# A nanobody on the helical face of 3-oxoacyl-ACP reductase

The surface this nanobody covers is a largely nonpolar helical face, bordered by a short strand and loops. It belongs to a 3-oxoacyl-ACP reductase from Actinomycetes, and the sequence may represent just one domain. All structures and binding effects here are computational predictions, with no experimental measurement behind them.

Target: MRTRTPHHYLVNNAGNSAQTPLGSTSVETVDALFAVHFKGVFFLTQALAPVLTDGGAIVNLSSGLARFAGDGWSVYGAMKGAIDVLSRYLAKELGPRGIRVNSVAPGPIATDFGGGTMRDNEQARSHMAAQAALGRVGEPDDIGPLIATMLSDRTHWITGQRVEASGGTLL

Starting nanobody: QVQLVESGGGLVRTGGSLRLSCAASGSISGIIVFKWYRQAPGLQREWIATIIPNQSNLYASSVEGRFTGSRENEETVYLYLNNLEPEDTAVYYCEVLLLDTGETYWGQGTQVTVSS

Predicted starting complex, target first:
């Protein structure tokens, strides 16, 4: 009918992390990171794409570690870089259905990531804040509204893009 | 291997409600996505709901507003069927997708019958 159909949304936000120093990283660690951060995103998208409404939107969580190198984060950073690439390919494939696909790359956030260092270690947090153009590490409330906006009709002409939200960390 | 058990089906009058459950067990790793389908006699299986961790569920337009999915824990979900009509009579199936492997598993189904 002429009424507006509700749009379906998908947010792919993988949780687990691990450091992967060259020379001592196990196959099991690499396999787990690949399964969680890449295969999980791909297969959830594949399973849900047929049931997403046309005109919907997908946001995949990337990371600033895909852009700036952190000691010991090579595999995690590589997986998040792969998510940026995957998002661009999916945007092209789903574009004929009006489904947009973008990645959002947070910088350092005060959460449990990395053992809670940004949340709980004042010296580490101050050091990272000094590296941000906006002078602070992020909070969860810095990212959620961005994701909601990227999913909304307010960004209807943005697809295939990586949007970093890091307060200008390490420019 | 993953095994799925649906339960909660039964006979109910028009306007009634039921709660279906789907419990997964066995060799489960990673994140699990649950999907609900139904199949009325003589018809093709129809997708009706997907229960996604940590975000809003998806519903087919035929059931939106009447059916609500929820996740009890990592391995068990419910589907609340409200304001049931005779057209909702079907075998209801649960499907699980394991995100780390792409593997899917199906249950045997639970019968829902709505009488006028």
């Amino acid at each position: 009918m002429r009424t507006r159909t509700p749009h379906h949304y998908l947010v792919n936000n993988a949780g687990n992390s691990a450091q992967t120093p060259l020379g001592s990283t196990s196959v099991e660690t690499v396999d787990a990171l690949f399964a969680v951060h890449f295969k999980g995103v791909f297969f959830l998208t594949q399973a849900l794409a047929p049931v997403l409404t046309d005109g919907g939107a997908i946001v995949n969580l990337s990371s600033g570690l895909a852009r700036f190198a952190g000691d010991g984060w090579s595999v995690y950073g590589a997986m998040k870089g792969a998510i940026d690439v995957l998002s661009r390919y999916l945007a092209k494939e789903l574009g004929p259905r009006g489904i947009r696909v973008n990645s959002v790359a947070p910088g350092p956030i005060a959460t449990d990531f990395g053992g809670g260092t940004m949340r709980d270690n004042e010296q580490a947090r101050s050091h990272m804040a000094a590296q941000a153009a906006l002078g602070r590490v992020g909070e969860p409330d810095d990212i959620g509204p961005l994701i909601a906006t990227m999913l909304s009709d307010r960004t209807h002409w943005i697809t295939g893009q990586r949007v970093e939200a890091s307060g200008g960390t390490l420019l | 291997q993953v095994q799925l058990v649906e339960s909660g089906g039964g006979l109910v009058r028009t306007g009634g409600s039921l709660r279906l459950s789907c419990a997964a067990s066995g060799s489960i790793s990673g994140i699990i996505v649950f999907k609900w389908y139904r199949q009325a006699p003589g018809l093709q299986r129809e997708w009706i709901a997907t229960i996604i961790p940590n975000q809003s569920n998806l519903y087919a337009s035929s059931v939106e507003g009447r059916f609500t999915g929820s996740r009890e824990n990592e391995e068990t979900v419910y589907l609340y069927l409200n304001n049931l009509e005779p057209e909702d009579t079907a075998v209801y199936y649960c499907e699980v997708l394991l995100l780390d492997t792409g593997e899917t598993y199906w249950g045997q189904g639970t019968q829902v019958t709505v009488s006028s």

Residues are numbered sequentially along each chain, without an antibody numbering scheme. Substitutions are always in the nanobody, and target residues are labelled as such. Each step is compared with the parent, the best design up to that point.

## CDR2 and the target's strand

Problem 1. What do p.Ile52Val, p.Gln55Asn and p.Leu58Met, all in CDR2, do to the starting design?

Solution. They are predicted to be severely damaging. In the parent, Ile52 rests on target Leu48, Gln55 hydrogen-bonds to the backbone of target Val11, and Leu58 meets target His8 and Leu48. The variant cannot be placed reliably, so there are no new contacts to explain why such conservative changes cost so much. The parent stays.

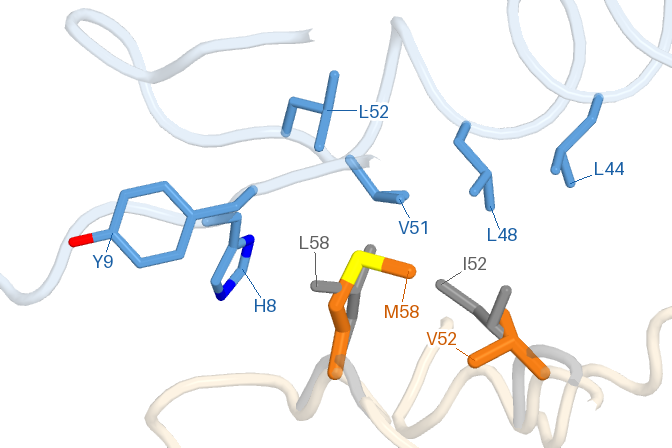
The variant is overlaid on the parent's pose to show p.Leu58Met and p.Ile52Val near target His8, Leu44 and Leu48, with old side chains gray, new ones orange and target residues blue. Dashes in these pictures mark polar contacts in a single prediction; some don't hold up in repeat predictions, and the text doesn't count them.

Problem 2. How does the CDR2 pair p.Thr50Val and p.Gln55Asn fare?

Solution. Predicted binding is stronger, and both substitutions carry forward. Val50 keeps threonine's contact with target Leu48 but replaces a hydroxyl with a methyl, which plausibly suits that nonpolar neighbor. The shorter Asn55 preserves the backbone hydrogen bond to target Val11 and now also packs against it. Either substitution could account for the gain.

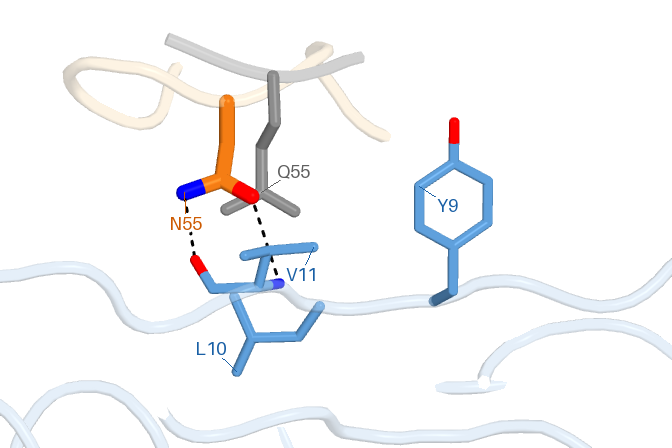
p.Gln55Asn is shown beside target Tyr9, Leu10 and Val11.

## CDR1 and CDR2 across the helical face

Problem 3. What follows from p.Lys35Phe in CDR1 with p.Leu58Met in CDR2?

Solution. The pair comes out ahead in the prediction and makes the new parent. Position 35 trades a hydrogen bond to the backbone of target Ala47 for aromatic packing on target Ala47 and Leu48. Met58 keeps leucine's contact with target His8 and also reaches target Leu52. More nonpolar contact is a likely reason, though the two contributions cannot be separated.

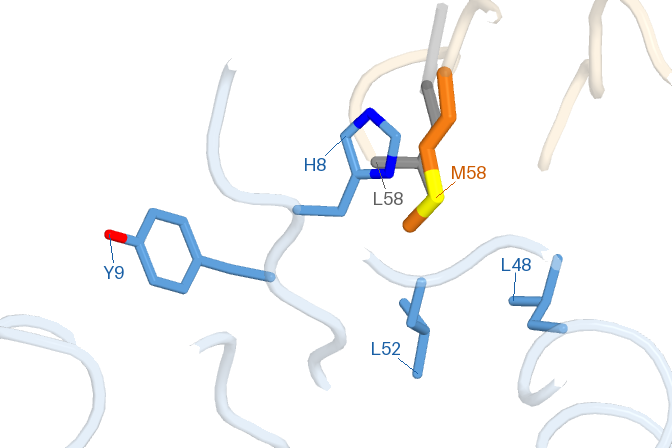
p.Leu58Met appears with target His8, Tyr9, Leu48 and Leu52.

Problem 4. What is the effect of p.Asn55Gln and p.Met58Arg in CDR2?

Solution. The predicted effect is negative, so the parent stands. The nanobody shifts on the target. Gln55 only brushes target Val11 and Asn13, without asparagine's hydrogen bond, while Arg58 gives up target His8 and Leu52 to graze target Tyr9 and Val11. Ile52 also leaves target Leu48. Glutamine makes that hydrogen bond in the starting design, so the charged arginine is the likelier source of the disturbance.

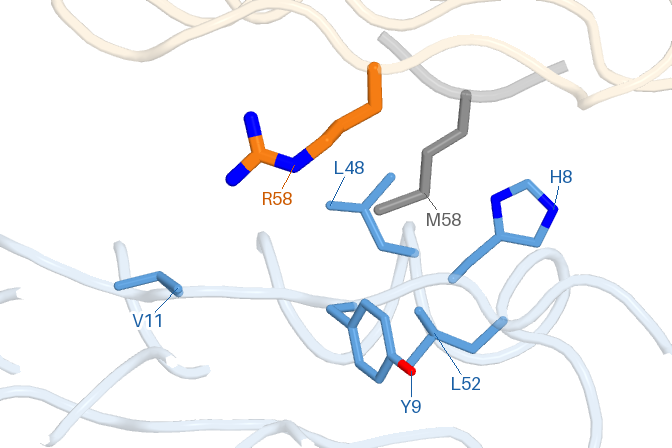
p.Met58Arg is drawn among target His8, Tyr9, Val11, Leu48 and Leu52.

Problem 5. How do p.Ile32Leu in CDR1 and p.Ser56Pro in CDR2 compare with the parent?

Solution. They are predicted to be advantageous, and both are kept. Neither position touches the target consistently before or after, so contacts do not explain the result. Proline restricts the backbone and might steady CDR2, but that is conjecture.

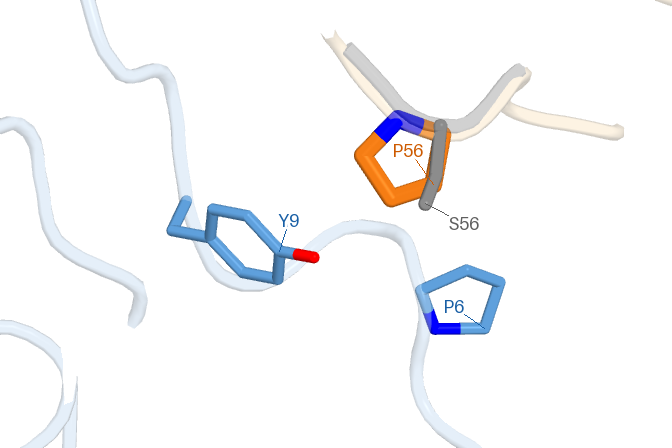
p.Ser56Pro is shown near target Pro6 and Tyr9.

Problem 6. What happens with p.Val33Ala in CDR1 plus p.Ile52Val and p.Asn54Gly in CDR2?

Solution. The set is predicted to be tolerated, with no clear gain, and is not adopted. Ala33 nearly loses valine's contact with target Leu44, Val52 still meets target Leu44 and Leu48, and position 54 remains without a steady partner. Leu99 leaves target Leu44, but Leu32 and Leu97 move onto it, with Leu32 also reaching target Gly40. These neighbors may compensate for the smaller side chains.

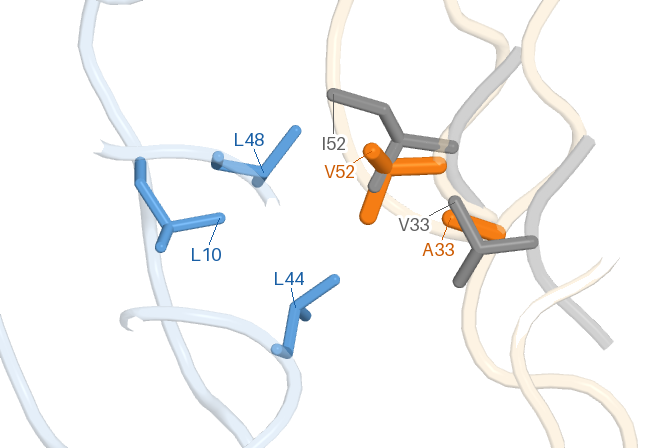
p.Ile52Val and p.Val33Ala appear with target Leu10, Leu44 and Leu48.

Problem 7. Where do p.Phe35Lys in CDR1 and p.Ile52Val in CDR2 leave the design?

Solution. Predicted binding is about the same, and the parent is retained. Lys35 exchanges phenylalanine's packing for the backbone hydrogen bond to target Ala47, while Val52 keeps both target leucines. Tyr59 gains a backbone hydrogen bond to target His8, and framework Glu64 bonds to target His7. Leu32 picks up target Gly40 as Leu99 loses target Leu44. The gains and losses seem to balance.

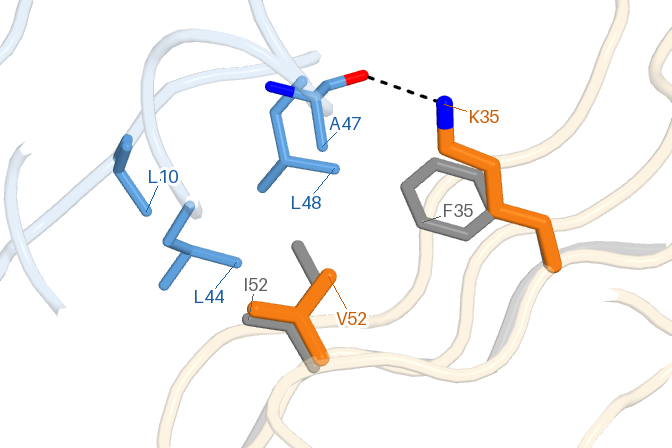
p.Ile52Val and p.Phe35Lys are drawn with target Leu10, Leu44, Ala47 and Leu48.

## CDR2 and CDR3 on either side of the patch

Problem 8. What results from p.Met58Asp and p.Tyr59Ser in CDR2 with p.Leu99Gln in CDR3?

Solution. This variant falls far behind in the prediction and is dropped. Met58 packs on target His7 and Leu52 in this parent, whereas Asp58 merely grazes target Val11. Ser59 loses tyrosine's faint touch on target His7, and Ile52 comes off target Leu48. Gln99 stays on target Leu44 and adds packing and a backbone hydrogen bond at target Gly40. The lost nonpolar contact around CDR2 probably outweighs that addition.

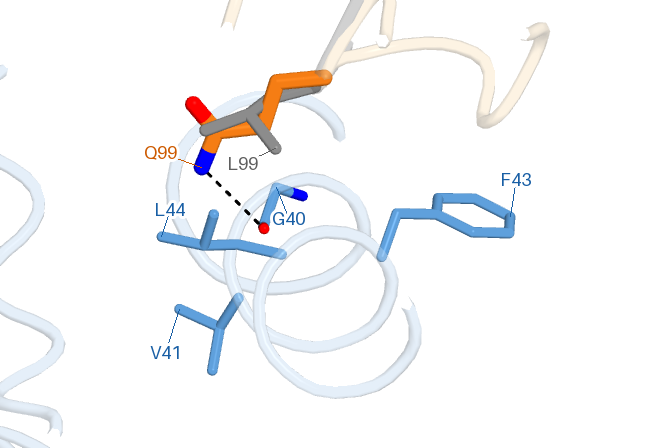
p.Leu99Gln is shown with target Gly40, Val41, Phe43 and Leu44.

Problem 9. How does the design respond to p.Asn55Phe and p.Pro56Leu in CDR2 with p.Gly102Tyr in CDR3?

Solution. Predicted binding is much weaker, leaving the parent in place. Phe55 spreads over target Tyr9, Leu10, Val11 and Leu44, but cannot make asparagine's hydrogen bond. Leu56, like proline, has no steady contact. Where Gly102 only skims target Phe43, tyrosine packs on it and on target Gln46, hydrogen-bonding to the latter. Met58 adds target Leu48. All this extra contact may fail to repay the loss of the strand hydrogen bond or of proline's rigidity.

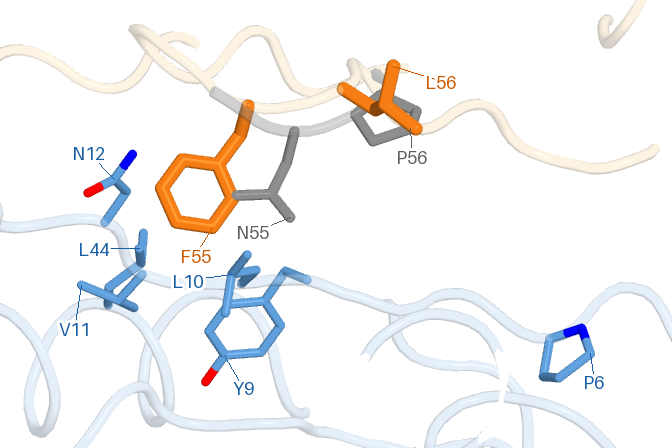
p.Asn55Phe and p.Pro56Leu appear near target Tyr9, Leu10, Val11 and Leu44.

Problem 10. What do p.Ile52Val in CDR2 and p.Asp100Arg in CDR3 change?

Solution. The predicted effect is roughly neutral, so neither is kept at this step. Val52 holds target Leu48 but loses target Leu44. Arg100 adds packing on target Ala35, and the backbone hydrogen bond to target Lys39 survives the charge reversal, as a main-chain interaction can. The contact gained may offset the one lost.

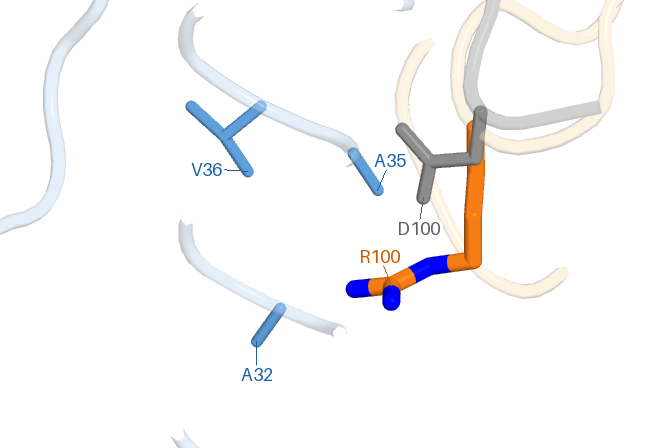
p.Asp100Arg is drawn beside target Ala32, Ala35 and Val36.

Problem 11. What is the outcome of p.Val50Trp and p.Pro56Phe in CDR2?

Solution. The predicted effect is strongly negative, and the parent remains. Val50 sits against target Leu48 and Pro56 has no steady partner, but the variant yields no trustworthy binding geometry. Tryptophan may be too large for a site that accommodates threonine or valine, although the loss of proline could also matter.

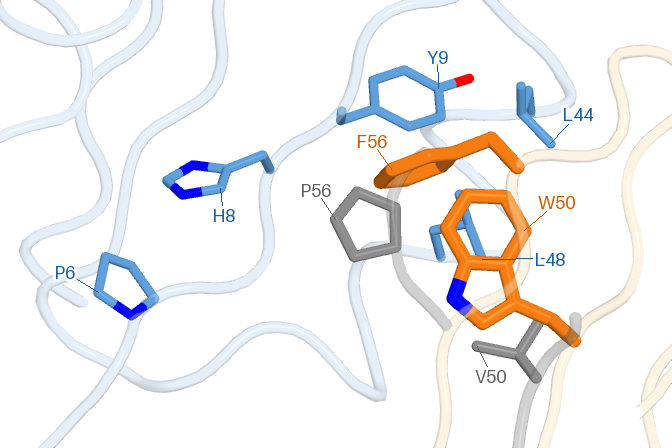
p.Val50Trp and p.Pro56Phe are shown with target His8, Tyr9, Leu44 and Leu48.

Problem 12. How do p.Phe35Trp in CDR1 and p.Asn55Ile and p.Met58Ser in CDR2 perform together?

Solution. They are predicted to be very damaging and are discarded. The modelled placement is too uncertain to read. Chemically, tryptophan adds bulk where phenylalanine meets target Ala47 and Leu48, isoleucine has no amide to bond with target Val11, and serine lacks methionine's reach toward target His7 and Leu52. Any of these could contribute.

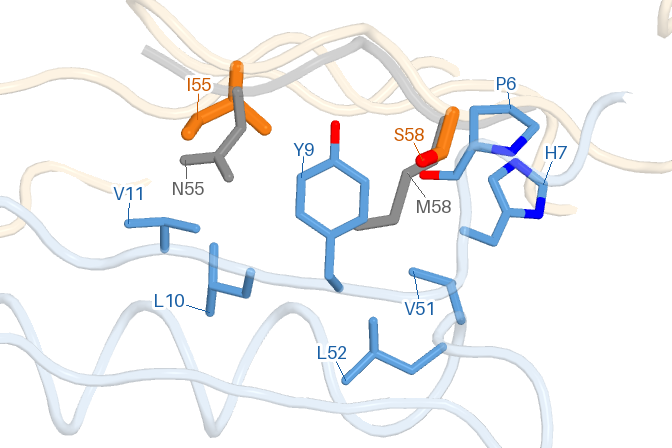
With the variant overlaid on the parent's pose, p.Met58Ser and p.Asn55Ile appear near target His7, Leu10, Val11 and Leu52.

Problem 13. What comes of p.Tyr59Arg in CDR2 and p.Leu99Ile in CDR3?

Solution. The pair comes out behind in the prediction, so the parent holds. Arg59 makes a backbone hydrogen bond to target His8, where tyrosine only brushes target His7. Ile99 packs on target Gly40 instead of target Leu44, which Ile52 also loses. Leu97 moves onto target Leu44 and Met58 onto target Leu48. Poorer coverage of target Leu44 may be the cost, but these mixed changes do not settle it.

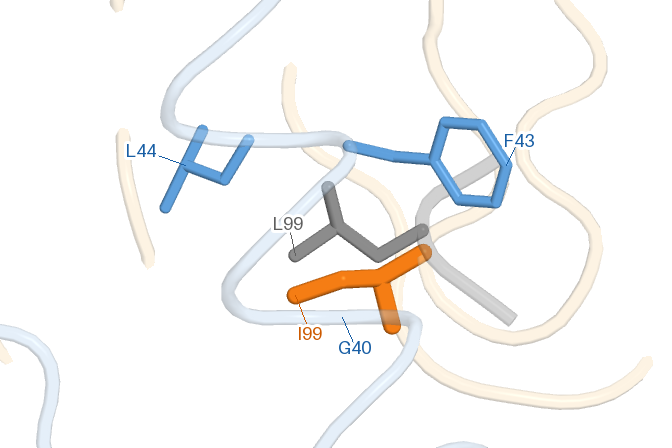
p.Leu99Ile is drawn with target Gly40, Phe43 and Leu44.

## CDR1 and CDR3 along the helical face

Problem 14. What is the effect of p.Val33Leu in CDR1 with p.Leu97His in CDR3?

Solution. Predicted binding is weaker, and the parent is unchanged. Leu33 keeps valine's contact with target Leu44. His97 packs on target Ala47, where leucine lightly touches target Phe43, Leu44 and Ala47. Meanwhile Phe35 moves from target Leu48 to target Val51, and Ile52 loses target Leu44. The new shapes may push their neighbors off the central leucines.

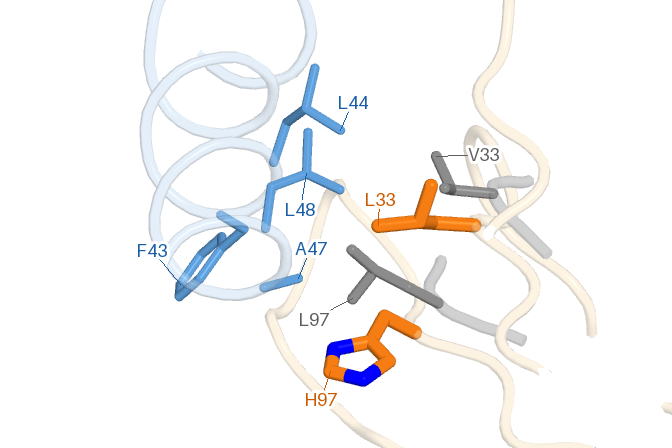
p.Val33Leu and p.Leu97His are shown with target Phe43, Leu44, Ala47 and Leu48.

Problem 15. What happens when p.Phe35Lys, p.Ile52Val and p.Asp100Arg are combined across the three CDRs?

Solution. The predicted effect is positive, and this variant becomes the parent. Lys35 replaces aromatic packing with the backbone hydrogen bond to target Ala47, Val52 keeps target Leu44 and Leu48, and Arg100 adds target Ala35 while retaining the bond to target Lys39. Tyr59 bonds to target His8, and Glu64 bonds to and packs on target His7. Steps 7 and 10 each contain two of these substitutions and are about neutral, so the benefit appears to depend on the combination.

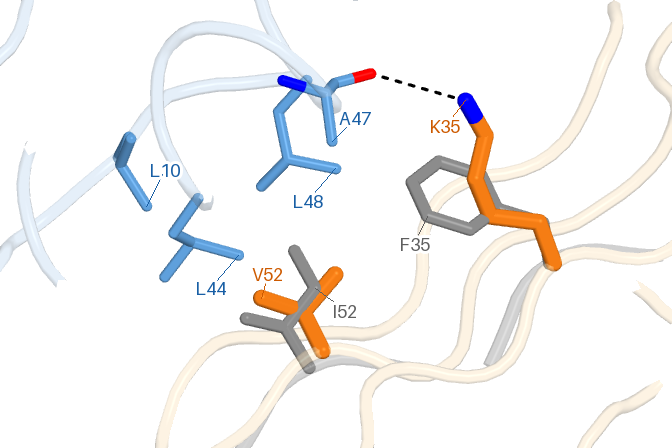
p.Ile52Val and p.Phe35Lys appear beside target Leu10, Leu44, Ala47 and Leu48.

Problem 16. How do p.Ser29Gly in CDR1 and p.Thr101Asp in CDR3 fare?

Solution. Both together are predicted to be tolerated, without displacing the parent. Position 29 has no steady contact either way. Thr101 skims target Lys39 and Phe43, and Asp101 skims only the lysine, with no salt bridge evident. Leu99 moves from target Leu44 to target Ala35 and a backbone bond with target Lys39, Arg100 loses target Ala35, and Leu32 gains target Gly40. Contacts seem merely redistributed.

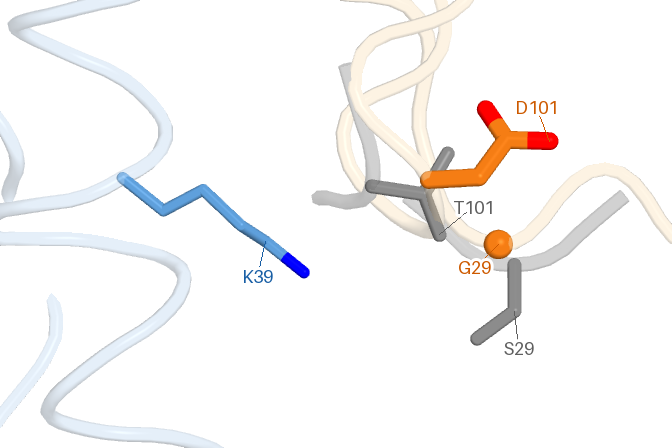
p.Thr101Asp and p.Ser29Gly are drawn with target Lys39.

Problem 17. What follows from p.Lys35Tyr in CDR1 with p.Leu99Asn and p.Arg100Asp in CDR3?

Solution. The variant comes out far behind in the prediction and is set aside. It has no dependable placement to compare with the parent, where Lys35 bonds to target Ala47, Leu99 covers target Leu44, and Arg100 meets target Ala35 and Lys39. Earlier parents carry Asp100, so suspicion falls more on the bulky Tyr35 or the polar Asn99.

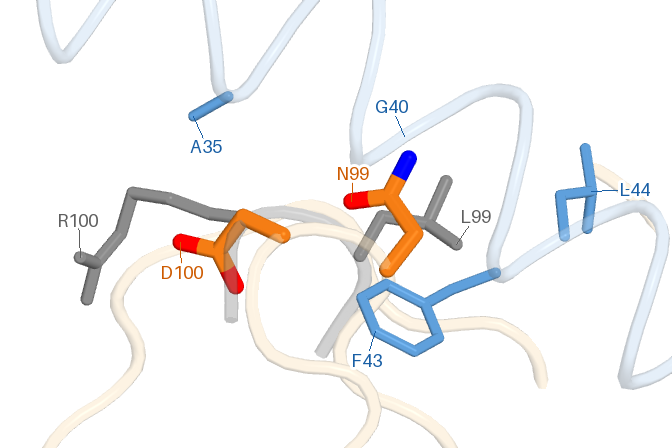
p.Leu99Asn and p.Arg100Asp are shown with target Ala35, Gly40, Phe43 and Leu44.

## The whole interface

The best design comes from step 15. Its interface is confidently modelled, and its predicted binding is much stronger than the starting design's.

Final nanobody: QVQLVESGGGLVRTGGSLRLSCAASGSISGILVFKWYRQAPGLQREWIAVIVPNNPNMYASSVEGRFTGSRENEETVYLYLNNLEPEDTAVYYCEVLLLRTGETYWGQGTQVTVSS

It carries p.Ile32Leu, p.Thr50Val, p.Ile52Val, p.Gln55Asn, p.Ser56Pro, p.Leu58Met and p.Asp100Arg, with position 35 back to lysine. All three substitutions from step 1 are present, which shows how much a predicted effect depends on the surrounding sequence.

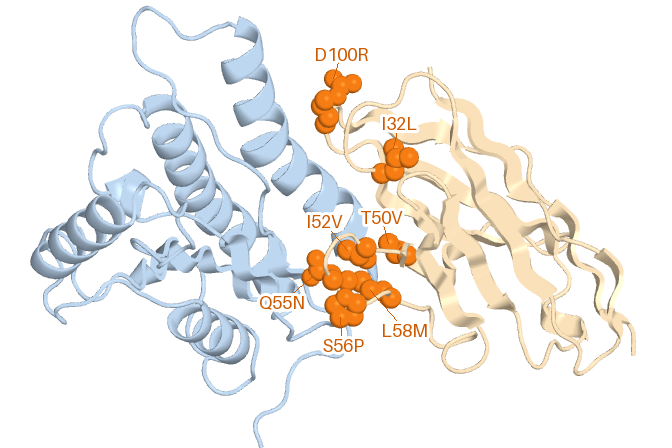
The final complex has the target in pale blue, the nanobody in pale orange and side chains that differ from the start as orange spheres.

The predictions favor moderate-sized nonpolar side chains over the center of the site: Val33, Val52 and Leu99 on target Leu44, and Val50 and Val52 on target Leu48. Beside them, framework Trp47 covers target Val51, Pro56 rests on target Tyr9, and flexible Met58 reaches target His8 and Leu52.

Around this core, they favor hydrogen bonds, mostly involving backbone. The amide of Asn55 meets target Val11, Lys35 meets target Ala47, and Tyr59 and Glu64 hold target His8 and His7. Arg100 bonds to target Lys39 and is long enough to pack on target Ala35.

They disfavor variants with a charged or small polar residue at 58, a nonpolar residue at 55, tryptophan at 35 or 50, tyrosine at 35, or a replacement for Leu99. Each of these comes with other substitutions, so the individual warnings are inferences. Overall, the predictions favor keeping the target's leucines covered and the surrounding hydrogen bonds intact over simply adding contact area.